# Antibody Fv design against pyridoxamine 5'-phosphate oxidase

Target, a pyridoxamine 5'-phosphate oxidase from Bacillota: MDEVLKFLTDNKVFYLATVNGDAPALRPFGFAMKYNNKLYFCTANTKNVYKQLKANPKMQISATSPEGKWLRLNGKAVFNTSKESQEAVLNTMPMLKNMYTVGDPTFETFYIDQADATFYDMQGNSHNVKF

Starting Fv: VH: EVQLVESGGGLIQPGGSLRLSCVVSGFTISSYKMSWIRQAPGKGLEWVSVILRGGKTYYADSVKGRFTISRDSSQNTLYLQMNSLRAEDTAVYYCARVINGLDAWGQGTLVTVSS VL: DIQMTQSPSPLSASVGDRVTITCQASQDILDDLNWYQQKPGKAPKLLIHDQEPHDAGVPSRFSGSGSGTDFTFTISSLQPEDIATYYCQQSYDLPLTFGGGTKVEIK

Predicted structure:
Amino acid sequence: MDEVLKFLTDNKVFYLATVNGDAPALRPFGFAMKYNNKLYFCTANTKNVYKQLKANPKMQISATSPEGKWLRLNGKAVFNTSKESQEAVLNTMPMLKNMYTVGDPTFETFYIDQADATFYDMQGNSHNVKF
Amino acid sequence: EVQLVESGGGLIQPGGSLRLSCVVSGFTISSYKMSWIRQAPGKGLEWVSVILRGGKTYYADSVKGRFTISRDSSQNTLYLQMNSLRAEDTAVYYCARVINGLDAWGQGTLVTVSS
Amino acid sequence: DIQMTQSPSPLSASVGDRVTITCQASQDILDDLNWYQQKPGKAPKLLIHDQEPHDAGVPSRFSGSGSGTDFTFTISSLQPEDIATYYCQQSYDLPLTFGGGTKVEIK
Repeated sequence: MDEVLKFLTDNKVFYLATVNGDAPALRPFGFAMKYNNKLYFCTANTKNVYKQLKANPKMQISATSPEGKWLRLNGKAVFNTSKESQEAVLNTMPMLKNMYTVGDPTFETFYIDQADATFYDMQGNSHNVKF
Repeated sequence: EVQLVESGGGLIQPGGSLRLSCVVSGFTISSYKMSWIRQAPGKGLEWVSVILRGGKTYYADSVKGRFTISRDSSQNTLYLQMNSLRAEDTAVYYCARVINGLDAWGQGTLVTVSS
Repeated sequence: DIQMTQSPSPLSASVGDRVTITCQASQDILDDLNWYQQKPGKAPKLLIHDQEPHDAGVPSRFSGSGSGTDFTFTISSLQPEDIATYYCQQSYDLPLTFGGGTKVEIK
């Protein structure tokens, strides 16, 4: 998990895929944190990504580095929002305080469960981490 | 049906004060982020201020210290107190609800600051 | 502050034409960009949020695309009722900022 978090944070922008009915949907994300020993993300429950993940929790993340390394991460979203998790997000990325306050019922946090991460390099090597 | 109705605009001299009101219906004002946006005659849109669900407020630099956003949940009304008005504050002022973007707007109220 | 540069302005097109309006952010804003339509004498109306239609009432000819710094709003087949000024607006950070607007006219 720590290696995945480091890769996502070092490369800043990653892309999160969801199931939208019988089609894929994809958007950029810019936040990840370790919280209660899980890899957490955030969104608003007014957004389509939330609605899609509630309907089907299957998700995939991809990220790349400038050196041509890349990550494929599969898993399932589990929404687990509390005032404490919201506070942890705002402490990790204080810029989000411009948009959210602790206790905002639209402010959602979720972690990835059954995570299966594969790292690739430019030489055709890979390694796998599960959590 | 969601409606937002602004009032309180008018002609005022530089240095004067006005309070704009926005009465909302079809939703509870304290359940949403609310914003003021303005548009000078013949110009584009400019964000003025927002009040978050928890009551925290933010302002554009051009109005900070002079304008105050507030709300009254019992009257379902958003306010903009405008002090120390300047000619460049002349605009139509819109109130808006914030969900995914500015999803509902009032019709606007004109504020003219002229000597 | 995040500056939003919108082009073209103005734009003239014929009924049935594909119309494209671009919006460029001064920094990466993920996909946090909205598009509004403002008809003369009226308040703006939200059409697109985060490159998706605001609701089912938005005509299918309107679409948004892009991420990062470069965004595009498209009207696939221009209709007479689409005469309006269109604004992009970033929701990534405060202050919220708008593009300068694109006035679309029928020639």

HC and LC mark the binder's heavy and light chains, each numbered sequentially, and residues without either prefix belong to the target. All structures and binding effects described here are predicted rather than measured.

The site has three parts. Along the helix and loop from Met95 to Thr106, LC CDR3 covers Met95, Asn98 and Met99, while HC CDR2 reaches Lys97, Asn98, Asp104 and Pro105. A polar stretch offers Thr46 to HC CDR3, Lys47 to LC Asp32 and LC Asp50, and Asn48 to LC Glu52. Val13, Pro28 and Phe29 form a hydrophobic patch under LC CDR1.

Trial 1. Binding-wise, the HC Leu52Pro + LC Leu30Ile + LC Ser91Thr variant is predicted to be greatly impaired. Originally, LC Leu30 rests on the hydrophobic patch, HC Leu52 skims Lys97 through Thr101, and LC Ser91 grazes Met99. The variant cannot be placed reliably on the target. Proline may distort HC CDR2, but its effect is not isolated.

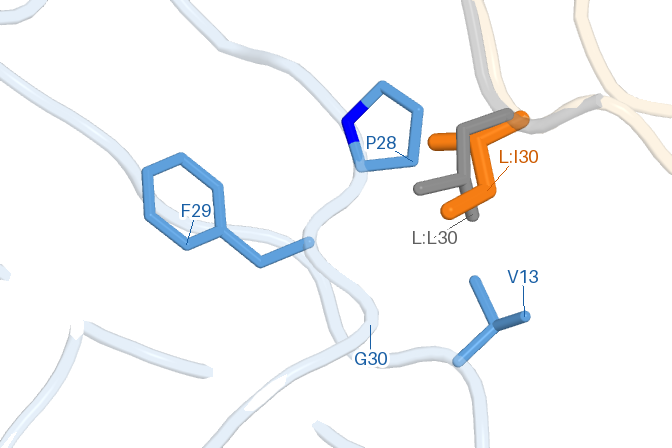
LC Leu30Ile overlaid on the earlier pose, with the old side chain gray, the new one orange, and target Val13, Pro28, Phe29 and Gly30 blue. In every panel, a dashed line is a polar contact in that particular model; a bond that most other predictions lack is treated as absent in the text.

Trial 2. The HC Leu52Ile + LC Asp31Glu + LC Asp50Ile + LC Glu52Asn form is predicted to grip the target far less tightly. In LC CDR2, it removes the carboxylates that pair with Lys47 and hydrogen-bond to Asn48. That loss is a plausible cause, although no dependable model of the new contacts emerges.

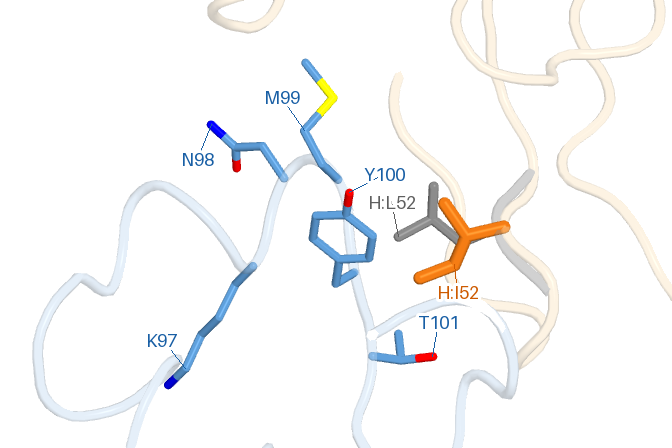
HC Leu52Ile overlaid on the earlier pose, beside target Lys97 through Thr101.

Trial 3. Put simply, HC Ile99Met + LC Asp28Tyr + LC Asp93Asn + LC Leu94Met is expected to make the binder stick less tightly. Contacts with Thr46, Met95, Asn98 and Met99 persist, and HC Lys33 in CDR1 gains a hydrogen bond to the Met99 backbone. LC position 28 loses only a faint touch on Val13, so the contacts do not explain the decline.

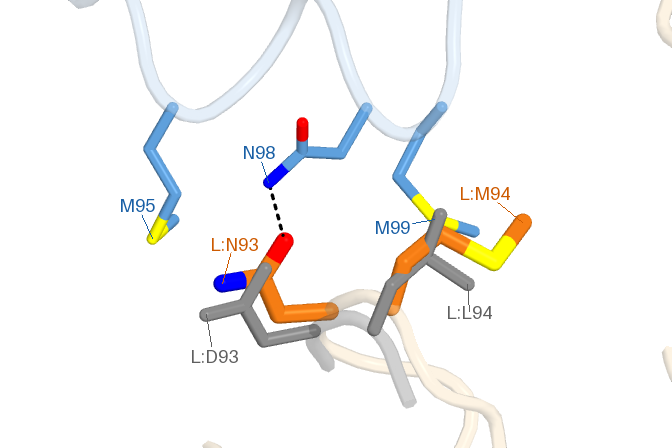
LC Asp93Asn + LC Leu94Met with target Met95, Asn98 and Met99.

Trial 4. Computed for LC Leu94Tyr: much weaker binding. The leucine in LC CDR3 lies against Asn98 and Met99, and with tyrosine the model finds no convincing complex. The larger ring probably does not fit against this helix.

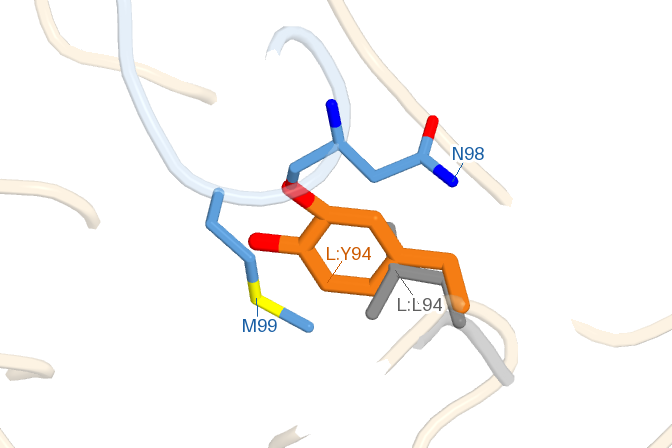
LC Leu94Tyr with target Asn98 and Met99.

Trial 5. Computationally, the binder carrying LC Leu94Asp compares very unfavorably with the best design so far. Its placement is again uncertain. A short, charged side chain would replace nonpolar packing on Met99 and be costly to remove from water.

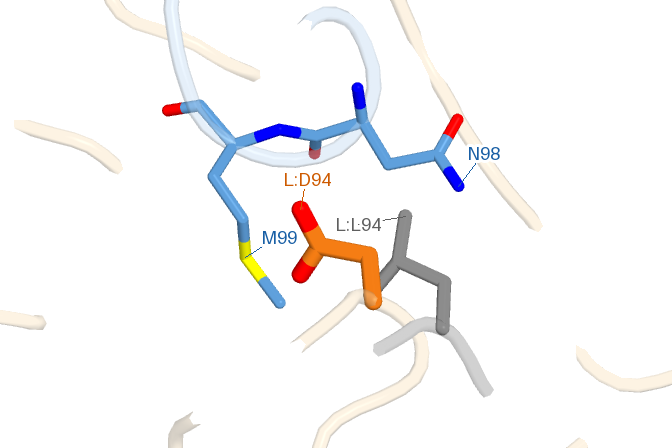
LC Leu94Asp overlaid on the earlier pose, beside target Asn98 and Met99.

Trial 6. For the LC Glu52Leu variant, predicted binding is severely impaired. The glutamate lies against Asn48 and hydrogen-bonds to it. A leucine side chain cannot make that bond, which suggests that Asn48 needs a polar partner, though the variant's structure is too uncertain to confirm this.

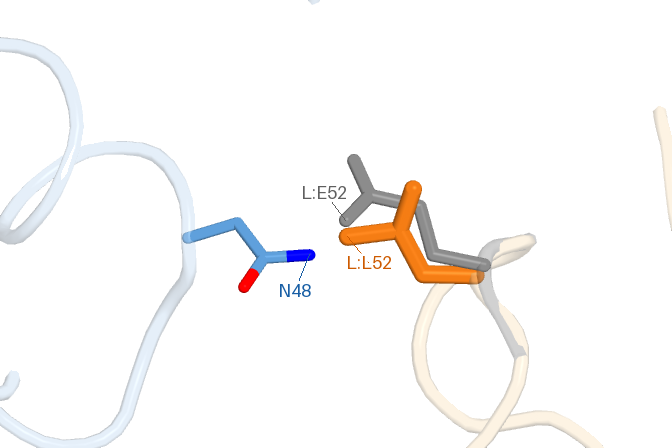
LC Glu52Leu overlaid on the earlier pose, beside target Asn48.

Trial 7. The HC Arg53Tyr + HC Gly54Asp + LC Asp32Glu form grips the target more tightly in the model and replaces the start as the best design so far. HC Tyr53 adds Gly103 to the arginine's contacts with Asp104 and Pro105, and HC Asp54 settles against Thr101, which glycine hardly reaches. LC Glu32 keeps the Lys47 salt bridge, and HC Lys33 gains a hydrogen bond to the Met99 backbone. Fuller coverage of the target loop may account for the gain, but no single change can be credited.

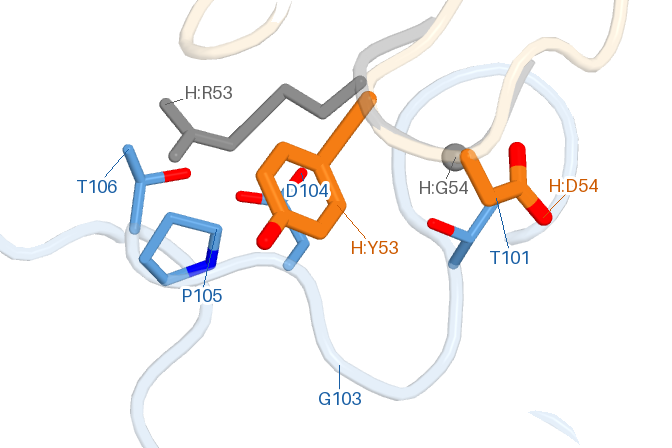
HC Arg53Tyr + HC Gly54Asp with target Thr101 and Gly103 through Thr106.

Trial 8. HC Tyr58Arg is predicted to make the binder stick more tightly, and it is carried forward. This CDR2 position keeps its hydrogen bond to the Lys97 backbone but gives up packing on Asn98. Meanwhile, HC Lys33 and HC Leu52 close onto Met99, and HC Lys33 forms a salt bridge with Asp104. Arginine is a flexible donor well suited to backbone carbonyls, and it may let its neighbors seat more closely.

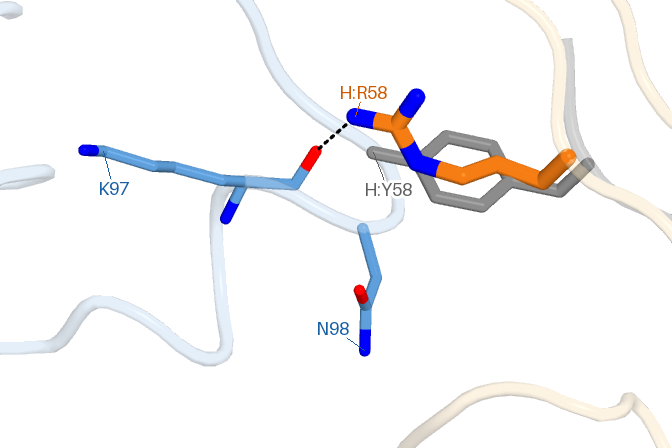
HC Tyr58Arg with target Lys97 and Asn98.

Trial 9. Computed for HC Ile99Gly + HC Asn100His + LC Asp50Glu + LC Asp93Phe: weaker binding. Glycine loses the isoleucine's contact with Thr46, and histidine keeps the hydrogen bond to that residue's backbone but not its side chain. LC Phe93 stays on Met95 without bonding to Asn98, while LC Glu50 still pairs with Lys47. The reduced hold on Thr46 is a likely contributor.

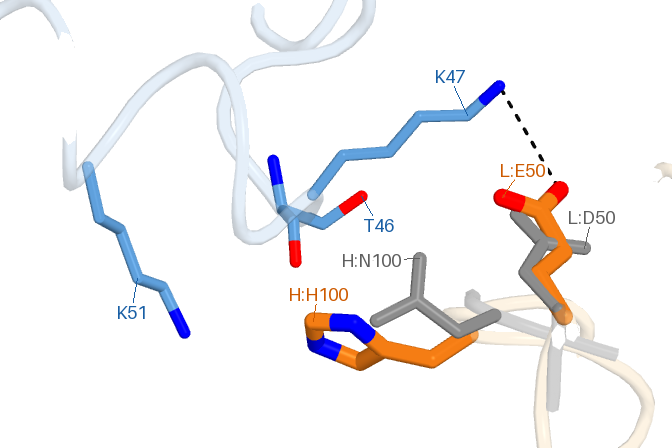
HC Asn100His + LC Asp50Glu with target Thr46, Lys47 and Lys51.

Trial 10. Computationally, the design carrying HC Lys56Gln + LC Glu32Gln + LC Asp93Ser binds comparably to the best design so far and is not adopted. HC position 56 only brushes Thr101, and LC Glu32 by now only brushes Lys47, as does its replacement. Serine loses the Asn98 hydrogen bond and most contact with Met95, so those interactions of LC Asp93 appear dispensable here.

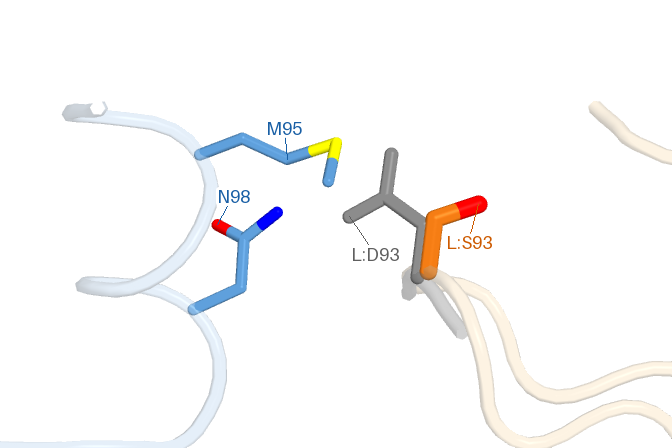
LC Asp93Ser with target Met95 and Asn98.

Trial 11. Binding-wise, the HC Tyr53Ile + HC Lys56Ser + HC Val98Ile + LC Asp28Glu variant is predicted to be improved, and all four changes are kept. HC Ile53 narrows the tyrosine's footprint to the nonpolar ring of Pro105, and neighboring HC Asp54 gains a hydrogen bond to Thr101. The longer LC Glu28 now lies against Val13. HC positions 56 and 98 remain marginal to the interface, although indirect effects cannot be excluded.

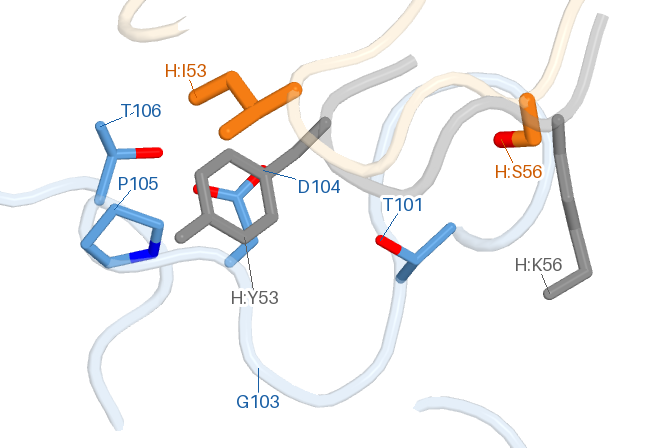
HC Tyr53Ile + HC Lys56Ser with target Thr101 and Gly103 through Thr106.

Trial 12. The LC Leu94Ile form is expected to grip about as tightly, so leucine stays. Isoleucine preserves packing on Asn98 and Met99, and the salt bridge from HC Lys33 to Asp104 disappears without evident cost. Taken with the tyrosine and aspartate results, this suggests a preference for an aliphatic side chain of leucine's size.

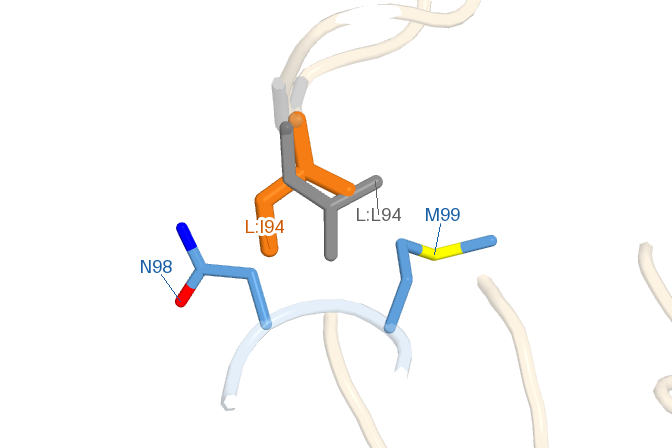
LC Leu94Ile with target Asn98 and Met99.

Trial 13. Put simply, HC Asp54Glu + HC Arg58Val + LC Asp50Thr + LC Tyr92Glu makes the modelled binder stick far less tightly. Valine loses the arginine's backbone hydrogen bonds, which now reach both Lys97 and Asn98. Threonine abandons the Lys47 salt bridge, LC Glu92 scarcely reaches Met95, and HC Glu54 touches Thr101 without bonding to it. With so much lost together, the damage cannot be apportioned.

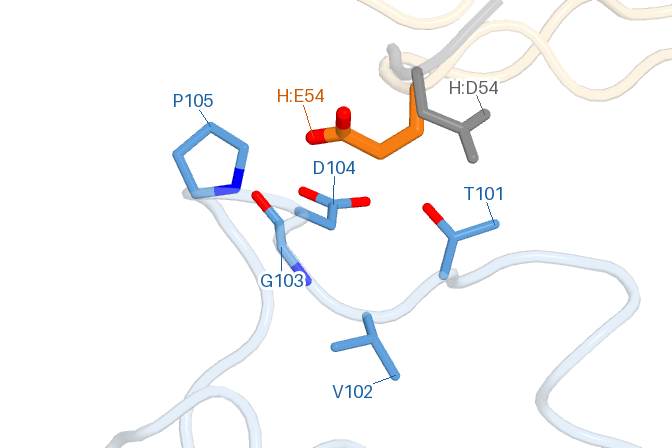
HC Asp54Glu with target Thr101 through Pro105.

Trial 14. Computed for HC Arg58Tyr + LC Glu32Asn + LC Asp50Tyr + LC Asp93Ile: much weaker binding. HC Tyr58 leans on Asn98 without the backbone bonds, LC Tyr50 meets Lys47 without pairing its charge, and LC Ile93 cannot bond to Asn98. HC Lys33 loses its Met99 packing and Asp104 salt bridge, and HC Asp54 its Thr101 bond. Packing, including a new HC Leu52 contact with Thr101, apparently cannot compensate.

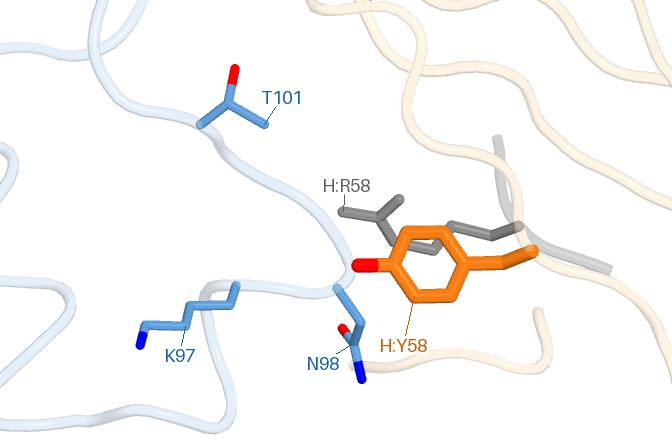
HC Arg58Tyr with target Lys97, Asn98 and Thr101.

Trial 15. Computationally, the binder carrying HC Val50Leu + LC Glu28Arg + LC Leu30Ile + LC Asp31Val compares unfavorably with the best design so far. LC Ile30 and LC Val31 keep their predecessors' contacts on the hydrophobic patch, but LC Arg28 largely leaves Val13. HC Leu50 and HC Ile98 press onto Met99 as LC Leu94 loses it. Either the retreat from Val13 or crowding around Met99 could be responsible.

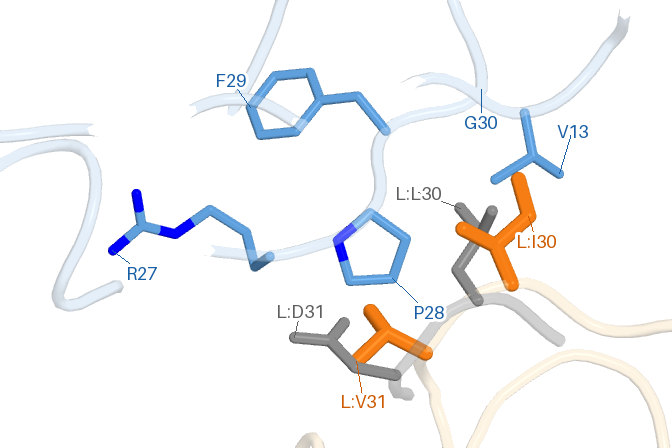
LC Leu30Ile + LC Asp31Val with target Val13 and Arg27 through Gly30.

Trial 16. For the LC Asp31Glu variant, predicted binding is essentially unchanged, and aspartate stays. Glutamate keeps the Pro28 contact and extends to Arg27, but forms no salt bridge there, which may be why the extra reach brings no clear benefit.

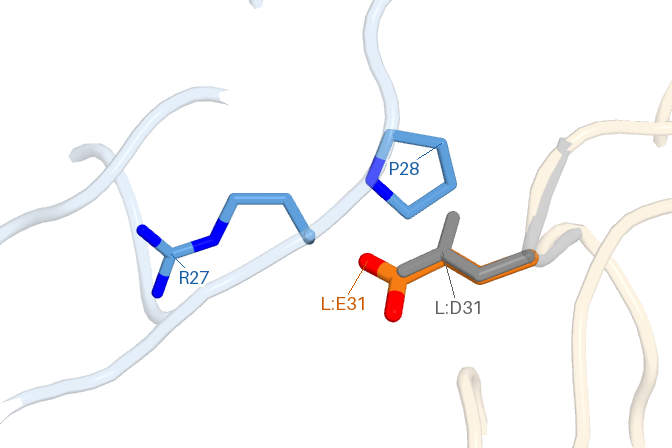
LC Asp31Glu with target Arg27 and Pro28.

Trial 17. The HC Asp54Asn form is predicted to grip about as tightly and is not adopted. Asparagine still lies against Thr101 but loses the hydrogen bond, suggesting that neither that bond nor the negative charge is essential.

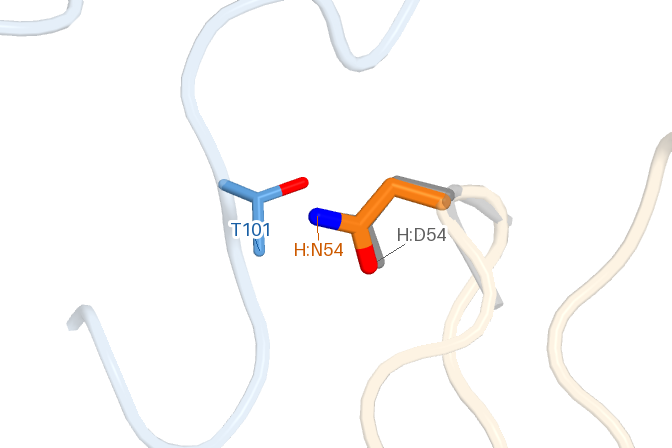
HC Asp54Asn with target Thr101.

The best design overall comes from trial 11 and is predicted to bind far better than the start. It accumulates the changes of trials 7, 8 and 11, which amount to HC Arg53Ile + HC Gly54Asp + HC Lys56Ser + HC Tyr58Arg + HC Val98Ile + LC Asp28Glu + LC Asp32Glu. Its interface is modelled with confidence.

Final Fv: VH: EVQLVESGGGLIQPGGSLRLSCVVSGFTISSYKMSWIRQAPGKGLEWVSVILIDGSTRYADSVKGRFTISRDSSQNTLYLQMNSLRAEDTAVYYCARIINGLDAWGQGTLVTVSS VL: DIQMTQSPSPLSASVGDRVTITCQASQEILDELNWYQQKPGKAPKLLIHDQEPHDAGVPSRFSGSGSGTDFTFTISSLQPEDIATYYCQQSYDLPLTFGGGTKVEIK

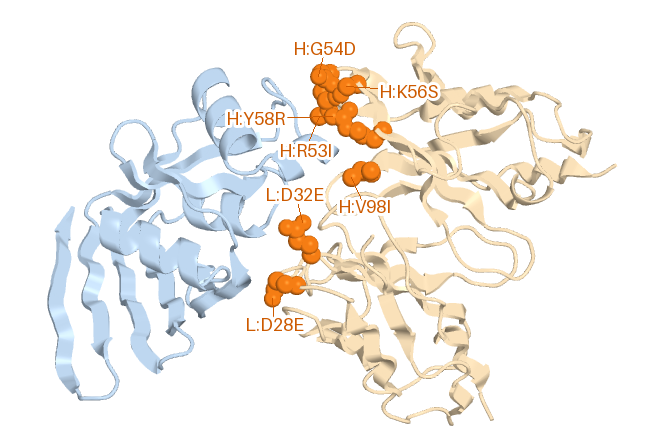
The final complex, with the target pale blue, the binder pale orange, and side chains that differ from the start as orange spheres.

Along the target's Met95 to Thr106 segment, the predictions favor arginine at HC 58 to bond with the Lys97 and Asn98 backbone, the only gain traced to a single change. They favor leucine or isoleucine at LC 94, sharing Met99 with HC Lys33 and HC Leu52, and aspartate or asparagine at HC 54 against Thr101. HC Ile53 on Pro105 and LC Tyr92 on Met95 have support only from combined changes.

At the polar stretch, the predictions favor keeping LC Glu52 for Asn48 and, less certainly, an acid at LC 50 for Lys47 and HC Ile99 with HC Asn100 for Thr46. On the hydrophobic patch, the favored design uses LC Leu30 flanked by LC Glu28, while LC 31 accepts either acid. The clearest choices to avoid are tyrosine or aspartate at LC 94 and leucine at LC 52. Combinations that strip Lys47 of its salt bridge also consistently fare much worse in the predictions.